# Editing a nanobody against a cyanobacterial toxin

Our target was the cytotoxic translational repressor of a toxin-antitoxin stability system from Cyanobacteriota.

Target sequence: MSENITEEINENIEPPEVKLTTPDSPETSNTPKIETIWLVVAKNRRVNRDWEALIQRNSENTRRCYKDLQTAPITRQPGRVFPLKGKKYRGVWEYEVTGGDRVFYVPDETQLKVVVFYAGKHIQPAPTP

Starting nanobody, numbered sequentially along the chain: EVQLVESGGGLVQPGGSLTLSCAASGSSISDATMAWYRQAPGKKRELVAGITISGITQYMDSVKGRFTISRDNAKNSVYLQMNSLRAEDTAVYYCAAYGGTDTDSGLPDEYWGQGTLVTVSS

In silico complex, binder last:
């Protein structure tokens, strides 16, 4: 049985929603999987340009970032995906693209979207949305 | 402000095809991420497909290979080509736009169309 998660799809219109997906191979099994995806958006044109520059200089890692944001933006991954602490960072998450590059974003579980508001070199203090 | 109007919905048999269109007015969509959502009766709204400013696409798994999102910025429009339609694709389909300004203020503006009904039935 191809186990991963057969979960569904969640909320109503305004704001969010969920619904979905699979095949047949007994080694790994056969129950249809339902996979929630998130829309990844850049906050504005400047952030979109910075995101594209990050793809150009770190294509493989940045594409992995995009995929991870699409599928699991609020699931911690050690060394890669984690929420920031502190009142001014409430709702803010960080993705470590490389040792020197970061993406900061705000997931909206209600609308199933991820708003990327920073992409580029790791800066201190962390940017606010 | 951006106004979005969907069209192209209708009744189609399983295995058939439809093309949905989303015409934008008020402002250019060239600076916006565009998406199609759908909501079936009794179900929550779900993301079907998205296309970024630069043309990178994403799809929910159940429509991959069957649906194609595209944009034509010159016509200020977004499309959803739907092939190999199934009963499960029956829903009201909504066009959404995110962003569309070059500012640093707040989260991106969000705009929705009124929806167009797709019914897949024999």
């Amino acid at each position: 049985m191809s186990e991963n998660i057969t979960e569904e799809i969640n909320e109503n219109i305004e704001p969010p929603e969920v619904k979905l997906t699979t095949p047949d191979s007994p080694e790994t099994s056969n129950t249809p999987k339902i996979e929630t995806i998130w829309l990844v958006v850049a906050k504005n044109r400047r952030v979109n340009r910075d995101w594209e520059a990050l793809i150009q200089r770190n294509s493989e890692n940045t594409r992995r970032c995009y995929k991870d944001l699409q599928t699991a933006p609020i699931t911690r991954q050690p060394g890669r995906v984690f929420p920031l602490k502190g009142k001014k960072y409430r709702g803010v998450w960080e993705y470590e693209v490389t040792g020197g590059d970061r993406v900061f974003y705000v997931p909206d579980e209600t609308q199933l979207k991820v708003v990327v508001f920073y992409a580029g070199k790791h800066i201190q203090p962390a940017p606010t949305p | 402000e951006v106004q979005l109007v969907e069209s192209g919905g209708g009744l189609v048999q399983p295995g058939g095809s439809l093309t949905l269109s989303c015409a934008a007015s008020g402002s250019s969509i060239s600076d916006a991420t565009m998406a199609w959502y759908r909501q079936a009766p009794g179900k929550k709204r779900e993301l079907v497909a998205g296309i970024t400013i630069s043309g990178i696409t994403q799809y929910m798994d159940s429509v991959k290979g069957r649906f194609t999102i595209s944009r034509d910025n010159a016509k200020n429009s977004v499309y959803l080509q739907m092939n190999s339609l199934r009963a499960e694709d029956t829903a009201v389909y909504y066009c959404a736009a995110y962003g569309g300004t070059d500012t640093d203020s707040g989260l991106p503006d969000e705009y929705w169309g009124q929806g167009t009904l797709v019914t897949v039935s024999s």

No experiment stood behind these structures or binding outcomes; all were predictions.

## Glutamate in place of Asp31

We began in the nanobody's CDR1. Asp31 had no assignable partners, because the starting design could not be placed reliably on the target. Given glutamate here, the model expected essentially unaltered binding. The longer acid left the placement just as uncertain, and the start remained the reference, our best design so far.

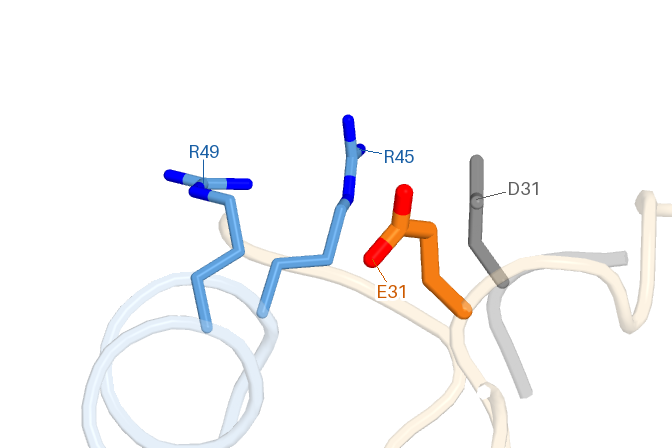
Glutamate (orange) in place of Asp31 (gray), with the target's Arg45 and Arg49 (blue). These views use one predicted model apiece and draw its polar contacts as dashes; the description keeps to bonds found in a majority of the models.

## Isoleucine in place of Tyr59

Tyr59, in CDR2, likewise had no contacts we could trust. For this variant, binding probably persisted about unchanged. Trading an aromatic ring for a branched chain produced no settled complex, so we kept the reference.

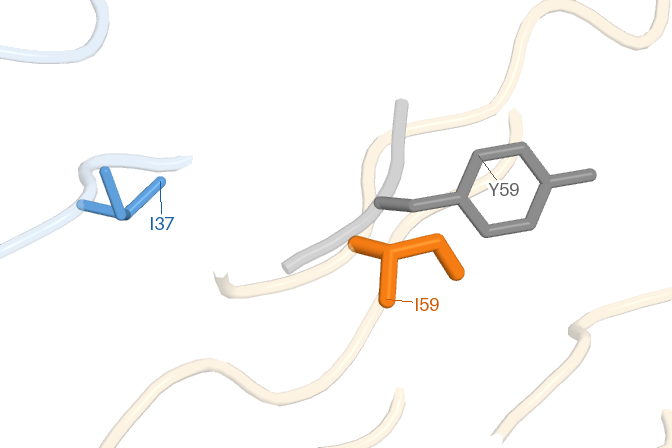
Isoleucine in place of Tyr59, with the target's Ile37.

## Glycine in place of Ser54, phenylalanine in place of Tyr98

Ser54 sat in CDR2 and Tyr98 in CDR3, their partners unknown. Basically, this pair pushed predicted binding upward, and it became the reference.

Now we had a credible complex. Phe98 lay against the target's Leu39, Val41 and Lys113, while Gly54 made no lasting contact. Shedding a hydroxyl may have suited that largely nonpolar strand surface, though neither edit was tested alone.

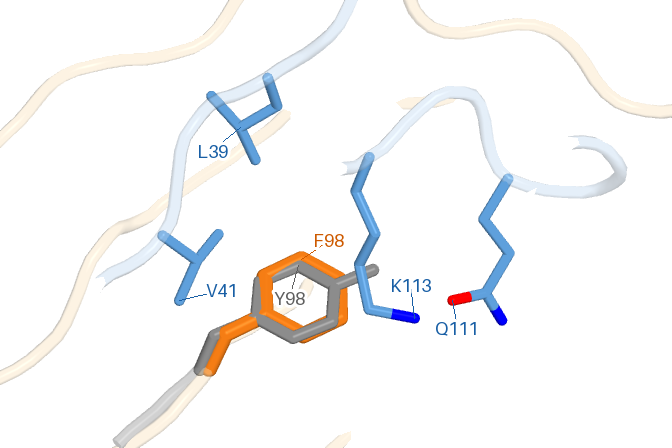
Phenylalanine in place of Tyr98, with the target's Leu39, Val41 and Lys113, the old binder overlaid on the new pose.

## Arginine in place of Gly54

Gly54 had offered the target no side chain. Given arginine, the model expected improved binding, and we carried it forward.

Arg54 only grazed the target's Glu52, but the nanobody shifted. Its framework Leu47 moved from the target's Leu39 to Leu112, and its Glu110 drew away from the target's Asp108. More favorable electrostatics may have explained the gain.

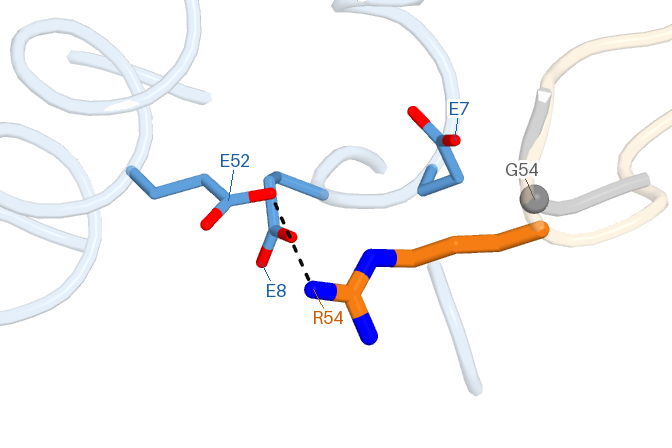
Arginine in place of Gly54, with the target's Glu7, Glu8 and Glu52.

## Isoleucine, tyrosine and two asparagines in place of Asp31, Thr52, Ile53 and Gly100

Asp31 had formed a salt bridge with the target's Arg45, and Ile53 had brushed its Asn48. Thr52 and Gly100 had no steady partners. For this variant, binding probably deteriorated, and the reference stood.

In a shifted pose, Tyr52 met the target's Ile13, Glu14, Pro15 and Leu39, and hydrogen-bonded to its Tyr66 and Val40 backbone. But Ile31 merely leaned on that arginine, and Asn53 and Asn100 made only glancing contact. The new packing perhaps could not repay the lost salt bridge.

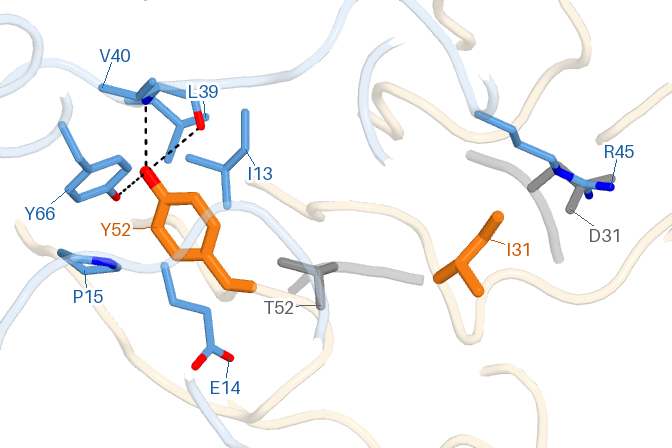
Tyrosine in place of Thr52 and isoleucine in place of Asp31, with target residues including Leu39, Arg45 and Tyr66.

## Leucine, asparagine, isoleucine and valine in place of Asp31, Thr52, Phe98 and Thr101

Here Asp31 had held its salt bridge and Phe98 its strand patch. Thr52 was unengaged, and Thr101 skimmed the target's Asn44 and Arg45. These edits pushed predicted binding sharply downward, and we dropped them. No dependable complex remained, plausibly because a charge pair and an aromatic anchor went together.

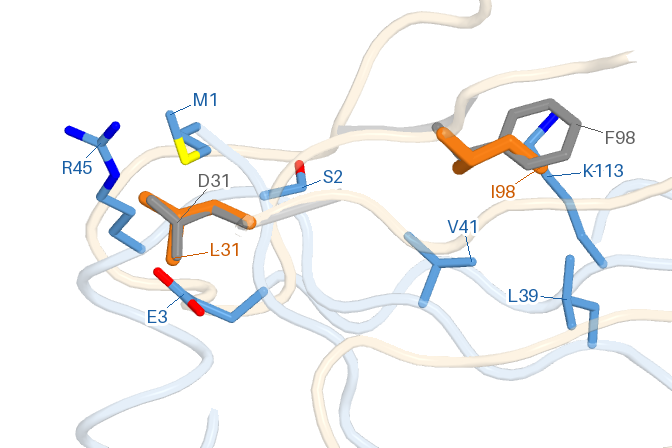
Isoleucine in place of Phe98 and leucine in place of Asp31, overlaid on the earlier pose, with the target's Leu39, Val41, Arg45 and Lys113.

## Threonines in place of Gly100 and Asp102, phenylalanines in place of Pro108 and Glu110

In CDR3, Gly100 had been free, but Asp102 and Glu110 had paired with the target's Arg45 and Lys113, and Pro108 had rested on its Lys43 and Val115. Given these edits, the model expected greatly diminished binding, so the reference held. The nanobody lost its defined position, perhaps for want of acids facing those basic residues.

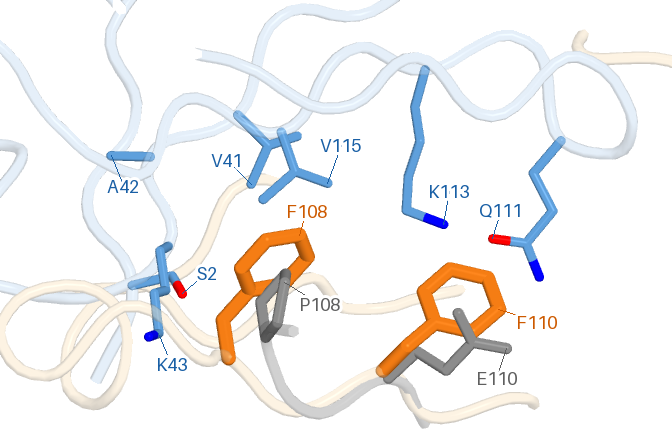
Phenylalanines in place of Pro108 and Glu110, overlaid on the earlier pose, with the target's Lys43, Gln111, Lys113 and Val115.

## Serine, lysine, leucine and glycine in place of Thr52, Gly99, Gly100 and Leu107

Thr52 and Gly100 still lacked partners. Gly99 had grazed the target's Lys43, and Leu107 had sat on its Val106 and Val115. For this variant, binding probably improved, and all four edits entered the reference.

Leu100 nestled against the target's Ala42, Asn44, Arg45 and Asn48, while Ser52, Lys99 and Gly107 touched little or nothing. The pose shifted too, bringing Leu47 onto the target's Ile37, Trp38 and Leu39. Leu100 plausibly filled empty space, but this variant could not apportion the credit.

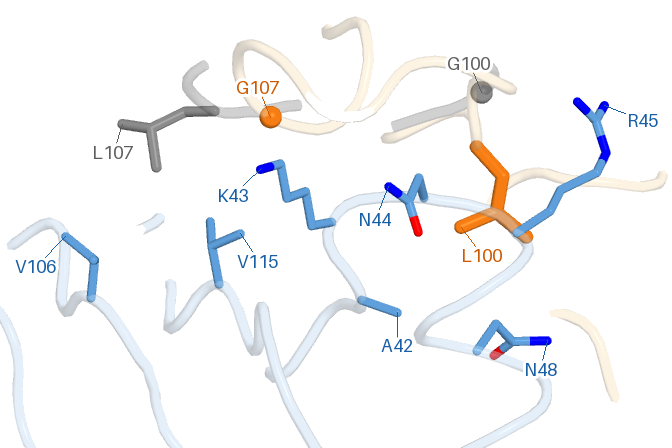
Leucine in place of Gly100 and glycine in place of Leu107, with the target's Ala42 through Arg45, Asn48, Val106 and Val115.

## Threonine in place of Asp31, valine in place of Leu100

Asp31 had kept its bridge to the target's Arg45, with Leu100 tucked against that same residue. Basically, these edits pushed modelled binding downward, and neither was kept. Thr31 found no stable partner, and Val100 reached the target's Asn44 and Arg45 but missed Ala42 and Asn48. Lost charge, shorter reach or both could have been responsible.

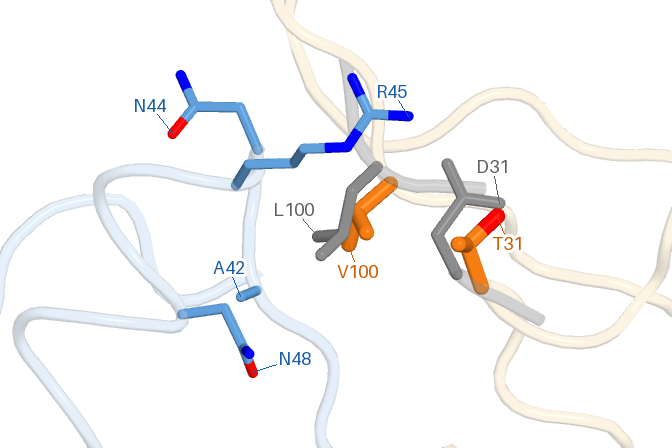
Valine in place of Leu100 and threonine in place of Asp31, with the target's Ala42, Asn44, Arg45 and Asn48.

## Glutamate, phenylalanine, arginine and isoleucine in place of Phe98, Leu100, Thr103 and Glu110

Phe98 and Leu100 had supplied packing. Thr103 had hydrogen-bonded through its backbone to the target's Asn44, and Glu110 had engaged the target's Gln111 and Lys113. Given this set, the model expected far weaker binding, and we stayed with the reference. No reliable placement emerged. A charge on the nonpolar patch and a broken salt bridge were both reasonable suspects.

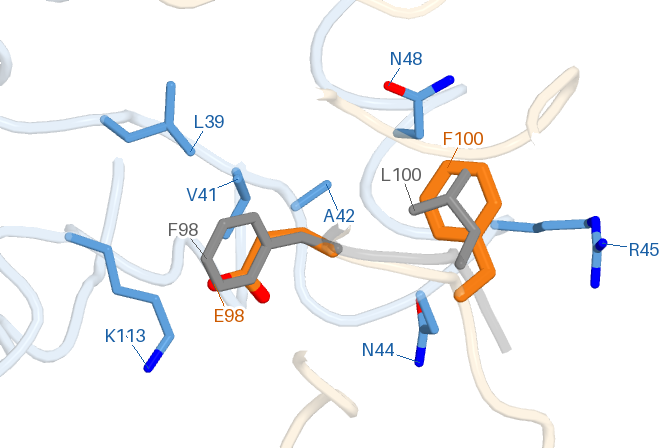
Phenylalanine in place of Leu100 and glutamate in place of Phe98, overlaid on the earlier pose, with target residues including Leu39, Val41 and Arg45.

## Asparagine in place of Leu100

Leu100, remember, had spanned the target's Ala42, Asn44, Arg45 and Asn48. For the asparagine variant, binding probably deteriorated steeply, so leucine stayed.

Asn100 touched only the target's Asn44 and Arg45, as valine had. Because asparagine is near leucine in size but polar, this lone edit suggested that the site rewarded nonpolar bulk.

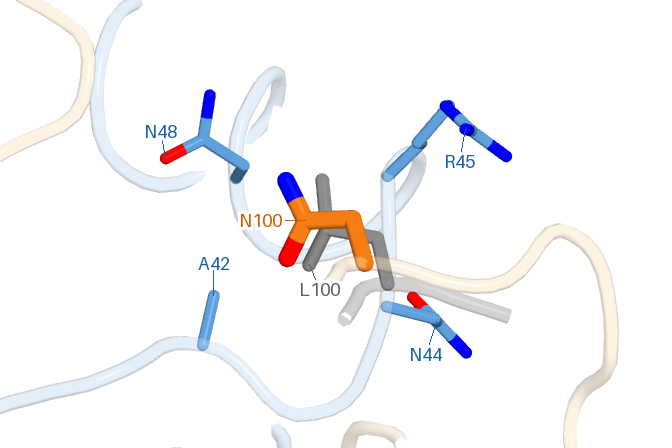
Asparagine in place of Leu100, with the target's Ala42, Asn44, Arg45 and Asn48.

## Aspartate in place of Ala35, threonine in place of Asp102

Ala35, in CDR1, had pressed on the target's Leu39, and Asp102 had paired with its Arg45. These edits drove predicted binding far downward and were discarded. The complex became uncertain. Burying an acid against leucine would likely be costly, though the other variant lacking Asp102 had also lost its footing.

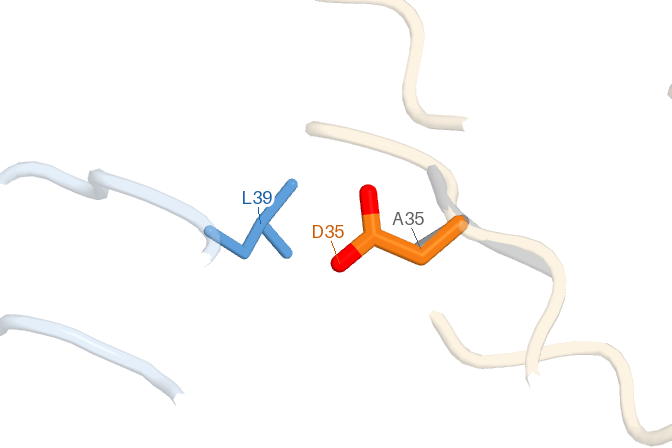
Aspartate in place of Ala35, overlaid on the earlier pose, with the target's Leu39.

## Valine in place of Gly50, aspartate in place of Thr101

Gly50, in CDR2, had just reached the target's Leu39, and Thr101 had shared a backbone-to-backbone hydrogen bond with its Arg45. Given this pair, the model expected much poorer binding, leaving the reference unchanged.

Asp101 kept that bond. Val50 settled on the target's Leu39, but Thr33 lost its contact there, while Gln58 and Phe98 let go of the target's Trp38 and Lys113, respectively. Valine may have crowded its neighbors, although we could not rule out the added charge.

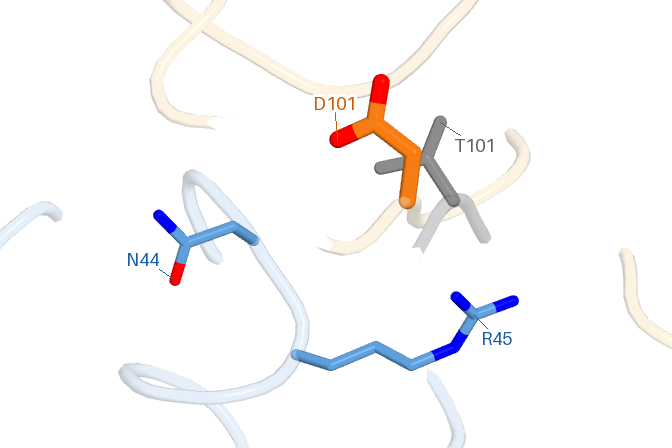
Aspartate in place of Thr101, with the target's Asn44 and Arg45, the old binder overlaid on the new pose.

## Isoleucine, glutamate, aspartate and glutamine in place of Ala35, Thr101, Ser105 and Gly106

Ala35 and Thr101 had met the target's Leu39 and Arg45, while Ser105 and Gly106 had lightly touched its Lys43. For this variant, binding probably deteriorated severely, and we set it aside. Without a trustworthy structure the cause was unclear, but every edit added bulk, so crowding was possible.

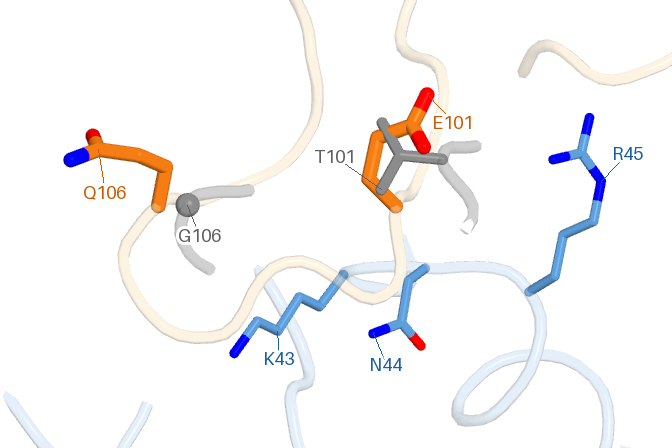
Glutamate in place of Thr101 and glutamine in place of Gly106, overlaid on the earlier pose, with the target's Lys43, Asn44 and Arg45.

## Histidine in place of Thr103, glutamate in place of Pro108

Thr103 had made its backbone bond to the target's Asn44, and Pro108 had covered the target's Val41, Lys43 and Val115. Basically, these edits pushed computed binding a long way downward, and the reference survived.

His103 preserved the bond, and Glu108 exchanged proline's packing for a salt bridge to the target's Lys113. That bridge was perhaps a poor substitute for a rigid, nonpolar ring, though histidine may have contributed.

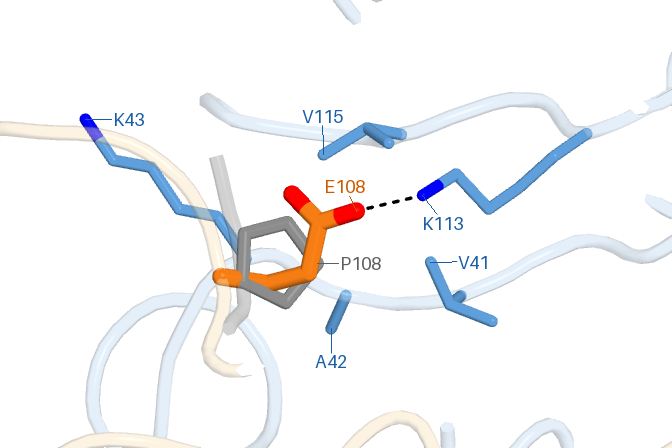
Glutamate in place of Pro108, with the target's Val41, Lys43, Lys113 and Val115.

## Tryptophan in place of Thr101

Thr101 had held the target's Arg45 backbone to backbone. Given tryptophan, the model expected sharply diminished binding, so threonine stayed.

The hydrogen bond disappeared, Trp101 only skimmed the target's Lys43, Asn44 and Arg45, and Leu100 lost the target's Asn48. The large ring probably kept CDR3 from seating closely.

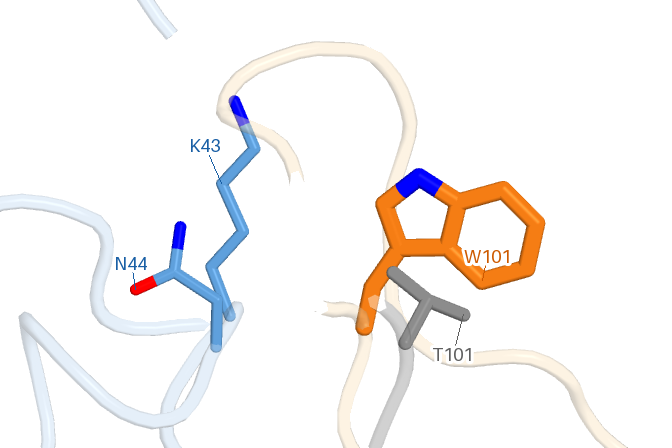
Tryptophan in place of Thr101, with the target's Lys43 and Asn44, the old binder overlaid on the new pose.

## What the predictions favored

Our best design was the eighth variant, with a confidently modelled interface and far better predicted binding than the start. It carried serine in place of Thr52, arginine in place of Ser54, phenylalanine in place of Tyr98, lysine in place of Gly99, leucine in place of Gly100 and glycine in place of Leu107.

Final nanobody: EVQLVESGGGLVQPGGSLTLSCAASGSSISDATMAWYRQAPGKKRELVAGISIRGITQYMDSVKGRFTISRDNAKNSVYLQMNSLRAEDTAVYYCAAFKLTDTDSGGPDEYWGQGTLVTVSS

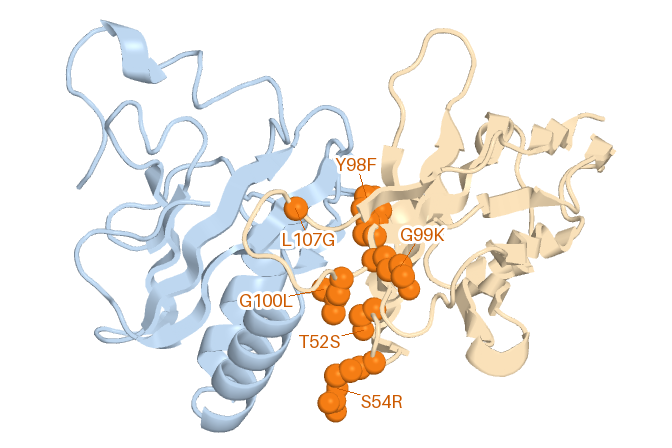
The whole final complex, with the target pale blue, the binder pale orange and side chains that differ from the start as orange spheres.

So what did this target want? Around its Leu39, Val41 and Val115, the predictions favored close, mostly nonpolar packing from the binder: aromatic Phe98, Leu47 and Pro108, with small residues at 33, 35 and 50.

They favored acids opposite basic residues, with Asp31 and Asp102 facing the target's Arg45, Asp104 its Arg46, and Glu110 its Lys113. Beside the target's Asn44 and Arg45, they favored leucine at binder position 100 and a compact Thr101, with CDR3 close enough for backbone hydrogen bonds.

They argued most directly against polar asparagine at 100 and bulky tryptophan at 101. Less certainly, since those edits came in groups, they disfavored removing the paired acids and putting charge or extra bulk against the nonpolar strands.